# Shaping a minibinder for a Ferroplasma zinc ribbon protein

The target sequence comes from a ChsH2 rubredoxin-like zinc ribbon domain-containing protein of Ferroplasma: MKLDEIYEEYNKHFSIGILPYTKCMNCGKVYYYPRDSCPVCGKGDLKIMQSTGHGTVYSYTKFNNGFYGIISFSEGFRAYMDISGNNPGIGMEVEIKFKKIKDNLLPYAELR

The starting design is a 94-residue minibinder: HKKTKMSKLFEKNEKKILKVLKKRKKFFFGFSKEEFLKKFLKIEEKYPDEMDKIFDNLKSAKKEEILSEFEEDIDFFVEFLDNIIAKFIIEYEQ

Predicted structure:
Amino acid sequence: MKLDEIYEEYNKHFSIGILPYTKCMNCGKVYYYPRDSCPVCGKGDLKIMQSTGHGTVYSYTKFNNGFYGIISFSEGFRAYMDISGNNPGIGMEVEIKFKKIKDNLLPYAELR
Amino acid sequence: HKKTKMSKLFEKNEKKILKVLKKRKKFFFGFSKEEFLKKFLKIEEKYPDEMDKIFDNLKSAKKEEILSEFEEDIDFFVEFLDNIIAKFIIEYEQ
């Protein structure tokens, strides 16, 4: 699958409220961000998977009036996104929701 | 004026980053690769204190592990920067 096709599939998943991720079928490593080859083993057999959308706050920061950070997901990948809520903390549980940012529907982490 | 931690990481990994950018037509926020680089440099010049704050204010058990992860996963790093650039455009230039 070409990189542009992976981005299109991600956007389709976002539009129906599903968080995708990518798994290397050769070595089993998982990633959030689209790529056409595995950085660990170098193979190009990458499959789009569906996440449960459950994770924990790995890092966070406040920027202006919002929170942002890195979420660790139960499937073993990490992603940077908006965090909704007033008091994020390391290790707090989140559930992924979706909101429109500019022209795109994108995931954000809702504190549970 | 000192360079940000993000600018230092970008310079250290510039060849790898440019290789990843050449494969991409757009990011999740819709920037072209040329627009990404242009906006990153502009934000670094105009808002260096704010760029320092984004990474320096990250609350984490070990920030060095985050920097190491970015170096091992350049696709993650460029999408992280794309997200930050989009935040600056929304907040400071629109």

The site is rich in aromatic rings. Binder helices 3 to 5 cover target strands bearing Tyr33, Tyr58, Tyr60, Phe63, Ile70, Arg78 and Tyr80, while the loop after binder helix 1 reaches target Tyr7 and Leu106. Below, residues belong to the binder unless marked as the target's. All structures and changes in binding come from computational prediction, and none is measured in a laboratory.

## Variant 1

Problem: What do Phe76Ile and Ile84Val, both in helix 5, do to the design?

Solution: Predicted affinity decreases, so the starting design remains the current lead. Phe76 lies against target Tyr33, Ile70, Arg78 and Ala79, and isoleucine misses the last of these. The ring may fill this patch better, although Val84, itself at the fringe of the interface, could share the blame.

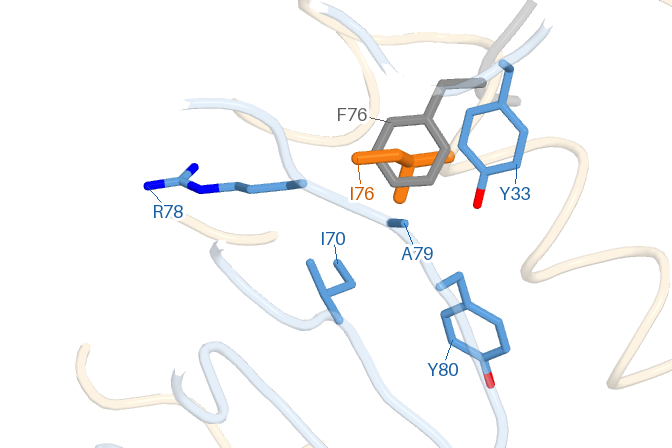
Phe76Ile beside target Tyr33, Ile70, Arg78 and Ala79, with the old side chain gray, the new one orange and target residues blue. These views use one predicted model apiece and draw its polar contacts as dashes; the text follows the consensus of the predictions, so the two can differ.

## Variant 2

Problem: What follows from Lys62Asn, in a loop, and Glu91Lys, in helix 5?

Solution: Predicted affinity increases, and both substitutions are kept. Asn62, like the lysine, only grazes target Tyr58 here. Lys91 gives up a hydrogen bond to target Asn64 but adds contact with target Phe63, whose ring may suit its long hydrocarbon stem. Either substitution could be responsible.

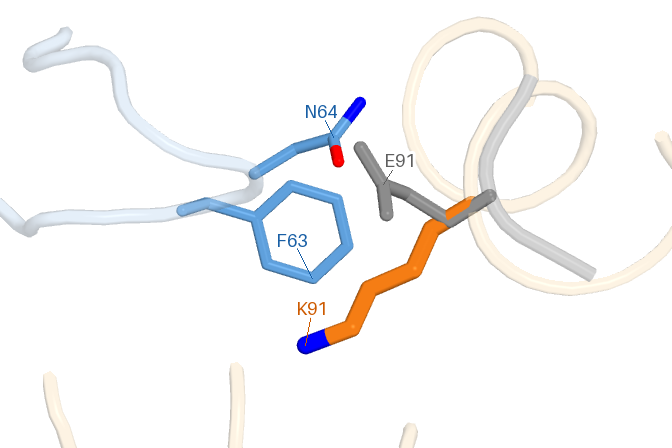
Glu91Lys with target Phe63 and Asn64, the old binder overlaid on the new pose.

## Variant 3

Problem: How does the design fare with Leu21Ile in helix 1, Phe29Tyr in the following loop and Glu79Gly in helix 5?

Solution: It becomes the current lead, with increased predicted affinity. Tyr29 settles against target Ile101 and Leu106, where Phe29 has no steady hold in the preceding lead. Gly79 largely lets go of target Tyr33, and position 21 stays off the interface. The restored hydrophobic contact is a plausible but unisolated cause.

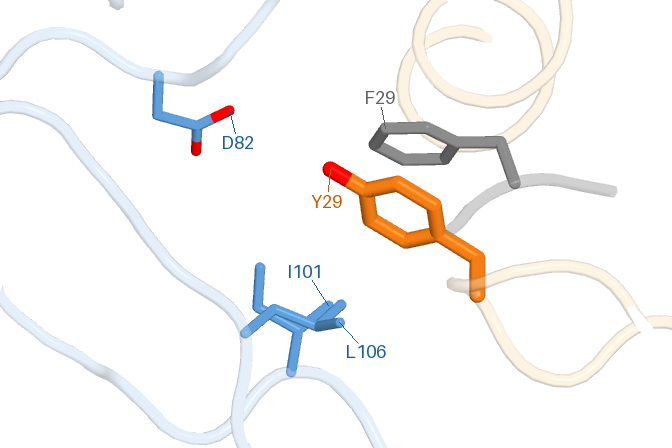
Phe29Tyr near target Asp82, Ile101 and Leu106.

## Variant 4

Problem: What about Lys38Glu in helix 2 with Ile54Val in helix 3?

Solution: Predicted affinity is about the same, and the current lead stays. The charge reversal falls on a residue with no steady target contact, and valine, one carbon smaller than isoleucine, still reaches target Phe63.

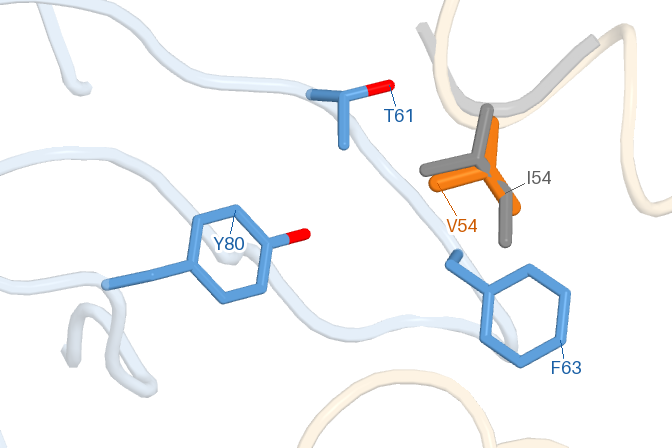
Ile54Val beside target Thr61, Phe63 and Tyr80.

## Variant 5

Problem: What if Ile54Val comes instead with Lys33Ser in helix 2 and Lys59Leu in helix 3?

Solution: Predicted affinity increases, and all three carry forward. Position 59 loses its packing and backbone hydrogen bond with target Tyr60, while position 33 stays out of contact. However, Glu50 now meets target Phe63, Asn57 meets target Thr61, and Leu58 gains a backbone hydrogen bond to target Ser59. Helix 3 seems to sit better overall.

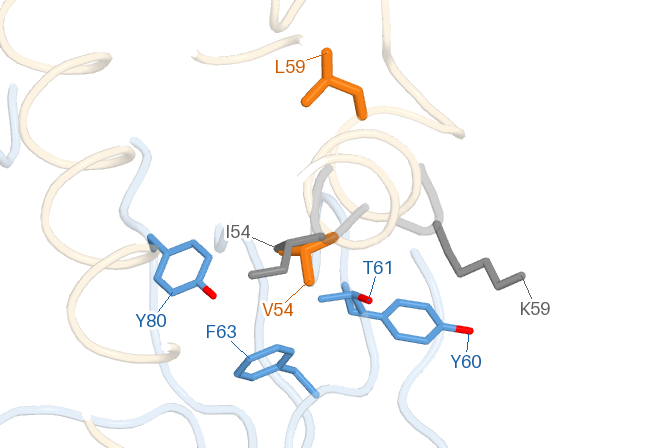
Ile54Val and Lys59Leu with target Tyr60, Thr61, Phe63 and Tyr80.

## Variant 6

Problem: What comes of the loop substitutions Ala61Trp and Asn62Ile, plus Ile84Phe in helix 5?

Solution: Predicted affinity decreases sharply, and the binder cannot be placed reliably. In the current lead, Ala61 touches target Ile90, Asn62 now hydrogen-bonds to the backbone of target Tyr58, and Ile84 rests on target Tyr80. An isoleucine side chain cannot make that bond, and the two new rings may crowd the interface.

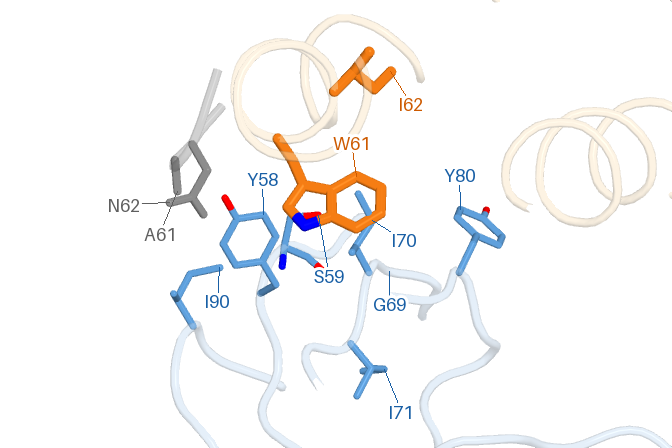
Ala61Trp and Asn62Ile overlaid on the earlier pose, near target Tyr58, Ser59, Ile70 and Ile90.

## Variant 7

Problem: How do Asn57Trp in helix 3 and Ile84Asp in helix 5 compare with the current lead?

Solution: The decrease in predicted affinity is large, with no trustworthy pose. Asn57 hydrogen-bonds to target Thr61 in the lead, and Ile84 lies on target Tyr80. Bulk at the first site or a charge against the ring at the second could explain it.

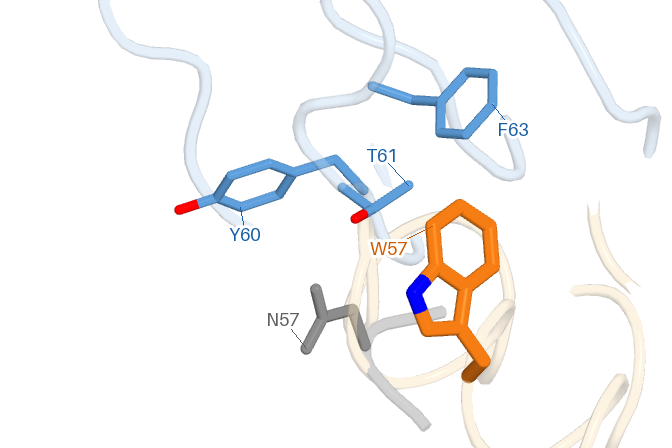
Asn57Trp overlaid on the earlier pose, with target Tyr60, Thr61 and Phe63.

## Variant 8

Problem: What happens with Lys25Arg and Asn62Leu, in loops, and Glu50Phe in helix 3?

Solution: Predicted affinity falls steeply. Arg25 touches target Asp4 without the former salt bridge, and Phe50 leaves target Phe63. Leu62 loses the bond to the backbone of target Tyr58, while nearby Leu58 releases contacts with target Ser59, Tyr60 and Tyr80. Asn62 may help hold this whole stretch down.

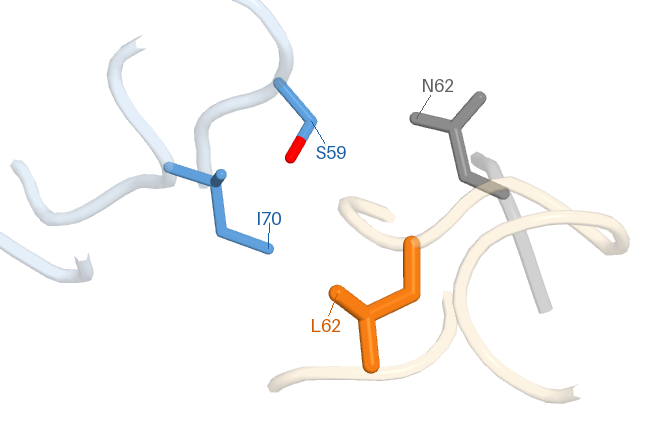
Asn62Leu near target Ser59 and Ile70, the old binder overlaid on the new pose.

## Variant 9

Problem: Where do Arg24Pro in a loop, Val54Leu in helix 3 and Phe80Glu in helix 5 take the design?

Solution: Predicted affinity decreases. Proline forfeits the hydrogen bond to target Tyr7, and neighbouring Lys25 loses its salt bridge to target Asp4. Leu54 still meets target Phe63. Glu80 gains a hydrogen bond to target Tyr68, but holding a charge against target Tyr80 may cost more than the bond returns.

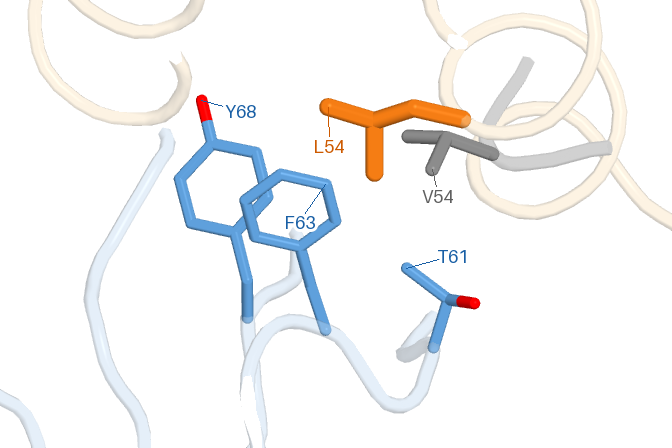
Val54Leu with target Thr61, Phe63 and Tyr68.

## Variant 10

Problem: What is the effect of Phe80Val and Ile89Val in helix 5?

Solution: Predicted affinity increases, making this the current lead. Val80 keeps the contact with target Tyr80, and position 89 has no steady partner before or after. Phe76 regains target Ala79, so a smaller nonpolar neighbour one turn away may let its ring settle.

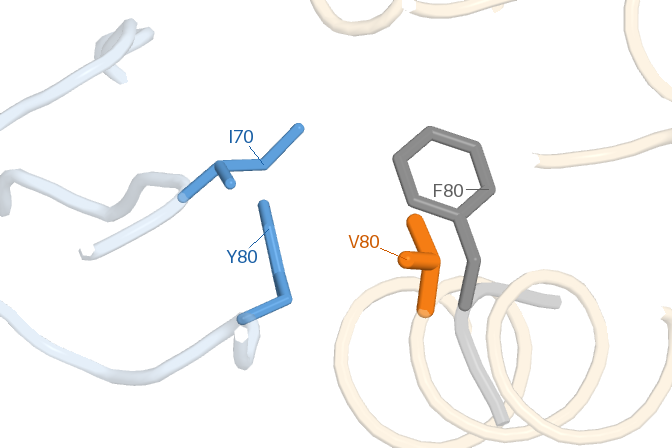
Phe80Val beside target Ile70 and Tyr80.

## Variant 11

Problem: What results from pairing Asn62Leu with Phe76Ile?

Solution: A large decrease in predicted affinity follows. Leu62 trades the hydrogen bond to target Tyr58 for contact with target Ile70. Ile76 keeps only target Tyr33, losing target Ile70, Arg78 and Ala79. Both substitutions appear in earlier losing variants, and both probably contribute.

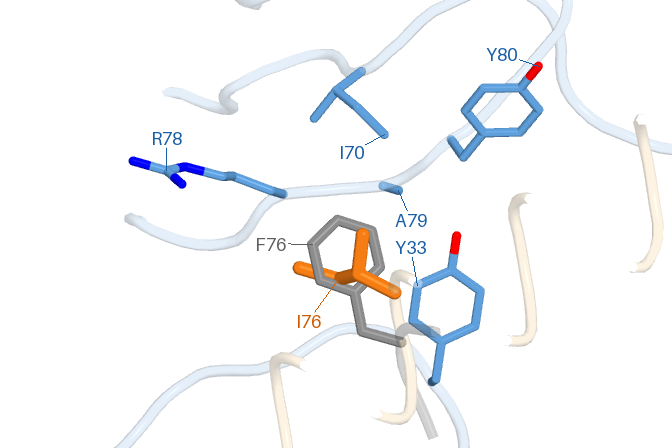
Phe76Ile among target Tyr33, Ile70, Arg78 and Ala79.

## Variant 12

Problem: How does the design respond to Glu65Trp and Ile66Met in helix 4, with Asn83Asp in helix 5?

Solution: Predicted affinity decreases greatly, and the pose shifts. Trp65 leans on target Arg78 but lacks glutamate's salt bridge to it and hydrogen bond to target Tyr58. Met66 leaves target Tyr58 and Ile70. Asp83 loses the hydrogen bond to target Asp82, which may now repel it.

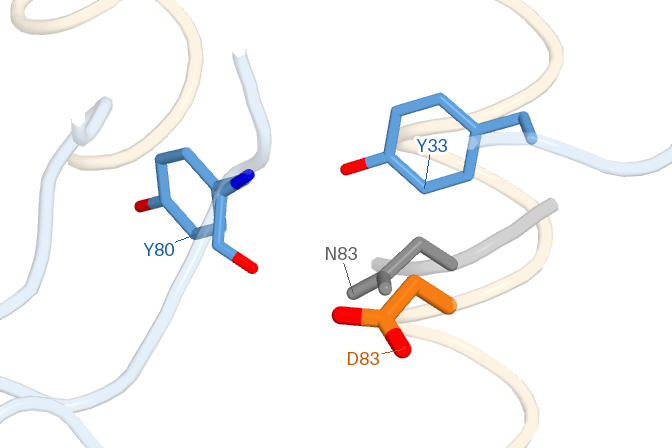
Asn83Asp near target Tyr33 and Tyr80, the old binder overlaid on the new pose.

## Variant 13

Problem: What if Glu65Trp is combined with the loop substitution Arg24Ile?

Solution: Predicted affinity drops far below the current lead's, and no reliable pose emerges. The substitutions remove side chains that bond to target Tyr7, Tyr58 and Arg78. Losing polar links in two separate regions may be too much, or tryptophan may simply not fit.

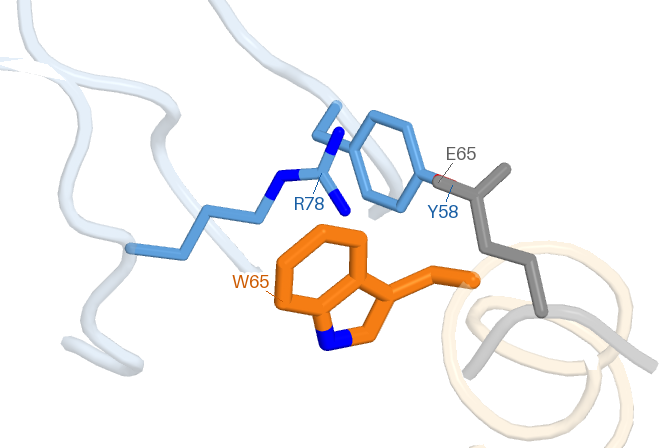
Glu65Trp overlaid on the earlier pose, beside target Tyr58 and Arg78.

## Variant 14

Problem: What do Lys26Ile and Phe28Ile, in the loop after helix 1, do together with Glu50Tyr?

Solution: They decrease predicted affinity. Phe28 spans target Tyr7, Tyr10, Phe14, Pro34 and Leu106, whereas isoleucine keeps only the last. Ile26 moves onto target Tyr7. Tyr50 stays on target Phe63, but Phe88 loses that contact. Either loss of aromatic packing could matter.

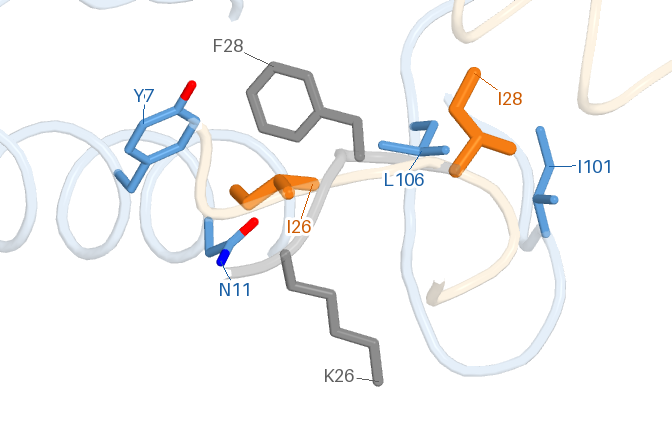
Phe28Ile and Lys26Ile with target Tyr7, Asn11, Ile101 and Leu106, the old binder overlaid on the new pose.

## Variant 15

Problem: How do Tyr29Leu in that loop and Tyr92Val in helix 5 fare?

Solution: Predicted affinity holds level, and neither is kept. Leu29 exchanges target Ile101 and Leu106 for target Lys102, perhaps an even trade. Tyr92 only brushes target Phe63, so valine has little to lose.

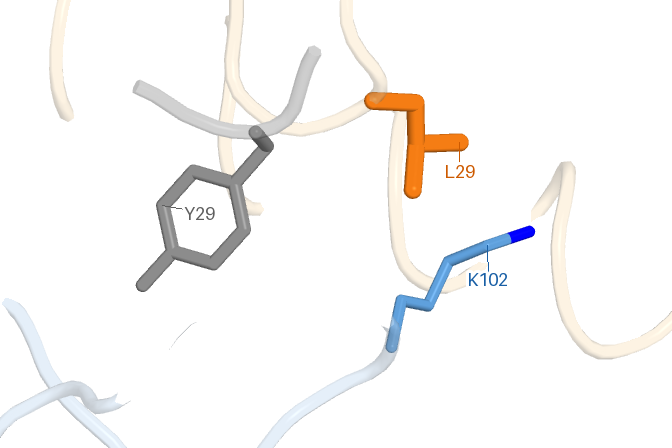
Tyr29Leu beside target Lys102, the old binder overlaid on the new pose.

## Variant 16

Problem: And Tyr29Leu with Phe70Trp in helix 4?

Solution: Predicted affinity is essentially unchanged, and the current lead stands. Either ring at position 70 merely skims target Ile70. Leu29 now hardly reaches even target Lys102, suggesting that the packing of Tyr29 is dispensable here.

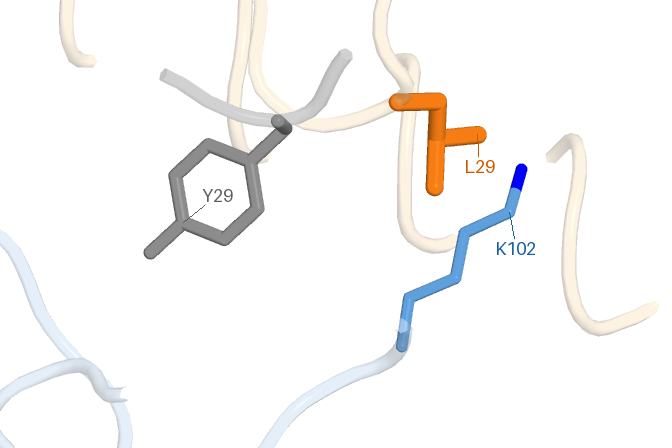
Tyr29Leu and target Lys102, with the old binder placed on this variant's pose.

## Variant 17

Problem: What follows from Lys23Asn in helix 1 and Asn62Ile?

Solution: Predicted affinity decreases sharply. Asn23 loses the salt bridge to target Asp36. Ile62 touches target Ile70 instead of bonding to target Tyr58, and helix 3 sheds contacts with target Ser59, Tyr60 and Thr61. This again points to Asn62 as an anchor.

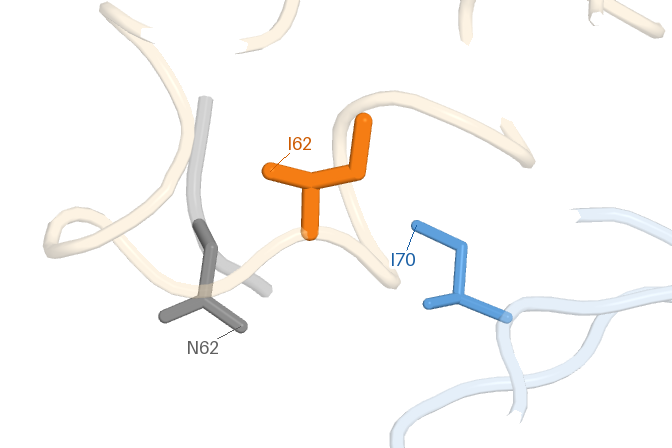
Asn62Ile beside target Ile70, the old binder overlaid on the new pose.

## Variant 18

Problem: What happens with Lys23Gln and Phe28Val?

Solution: Predicted affinity stays about the same, so the variant is not adopted. Gln23 also lacks the salt bridge, which casts further suspicion on Asn62Ile in variant 17. Val28 leaves the aromatic cluster but touches target Ile101 and Leu106 and makes a backbone hydrogen bond to target Asn104. Lys25 and Lys26 move onto target Tyr7, and Lys26 bonds to target Asn11, so the loop's new contacts may compensate.

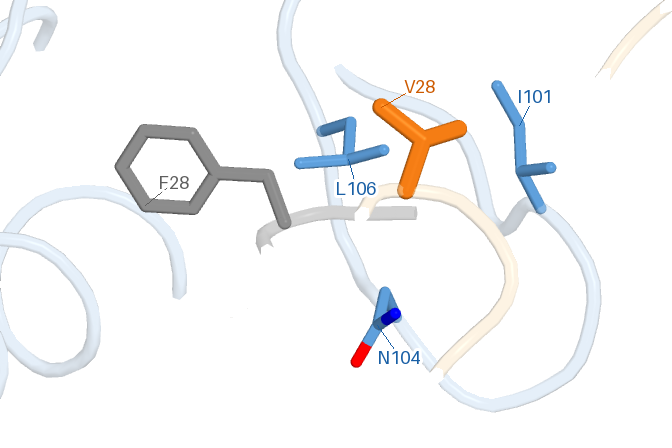
Phe28Val with target Ile101, Asn104 and Leu106, the old binder overlaid on the new pose.

## Variant 19

Problem: What do the loop substitutions Tyr29His and Phe31Ala do alongside Glu65Ala?

Solution: There is no clear change in predicted affinity, and the current lead stays. His29 retains target Leu106, and position 31 remains off the interface. Ala65 gives up the bonds to target Tyr58 and Arg78 at no evident cost, so the Glu65Trp variants more likely suffer from bulk or their accompanying substitutions.

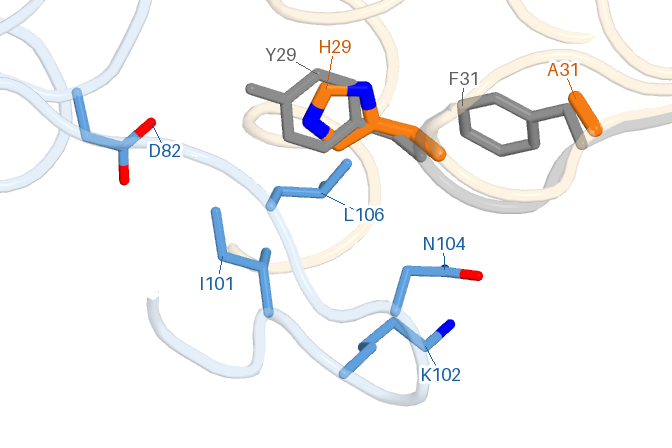
Tyr29His and Phe31Ala near target Ile101, Lys102, Asn104 and Leu106.

## The final design and what the target wants

Variant 10 is the best overall, with predicted affinity far above the start and a confidently modelled interface. It carries Leu21Ile, Phe29Tyr, Lys33Ser, Ile54Val, Lys59Leu, Lys62Asn, Glu79Gly, Phe80Val, Ile89Val and Glu91Lys.

Its sequence is: HKKTKMSKLFEKNEKKILKVIKKRKKFFYGFSSEEFLKKFLKIEEKYPDEMDKVFDNLLSANKEEILSEFEEDIDFFVGVLDNIIAKFVIKYEQ

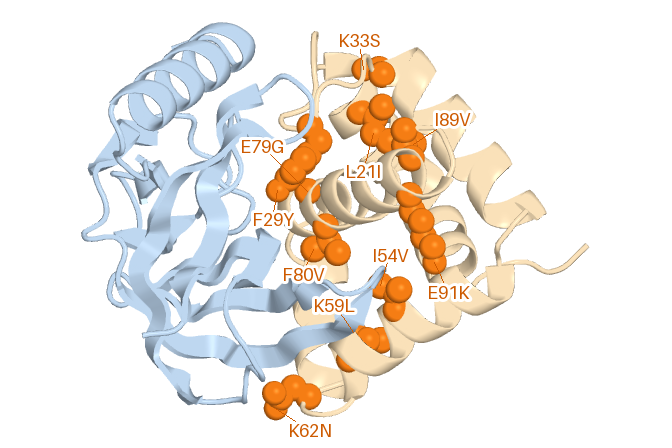
The final complex, with the target pale blue, the binder pale orange and side chains that differ from the start as orange spheres.

Every variant combines substitutions, so lessons about single positions are inferences. The predictions most consistently favor asparagine at binder position 62, bonded to the backbone of target Tyr58, and phenylalanine at 76, spread across target Tyr33, Ile70, Arg78 and Ala79. They also favor modest nonpolar side chains, Val80 and Ile84, against target Tyr80. In the preferred pose, Leu58 lies along target Ser59 to Thr61, while Val54, Phe88 and Lys91 gather around target Phe63.

Arg24, Ile66 and Asn83 are worth retaining, since every variant replacing them has lower predicted affinity. Position 29 is permissive, the salt bridges of Lys23 and Glu65 appear optional, and Phe28 seems replaceable when its loop finds other contacts. The predictions argue against leucine or isoleucine at 62, isoleucine at 76, acidic side chains at 80, 83 or 84, and tryptophan at 57, 61 or 65.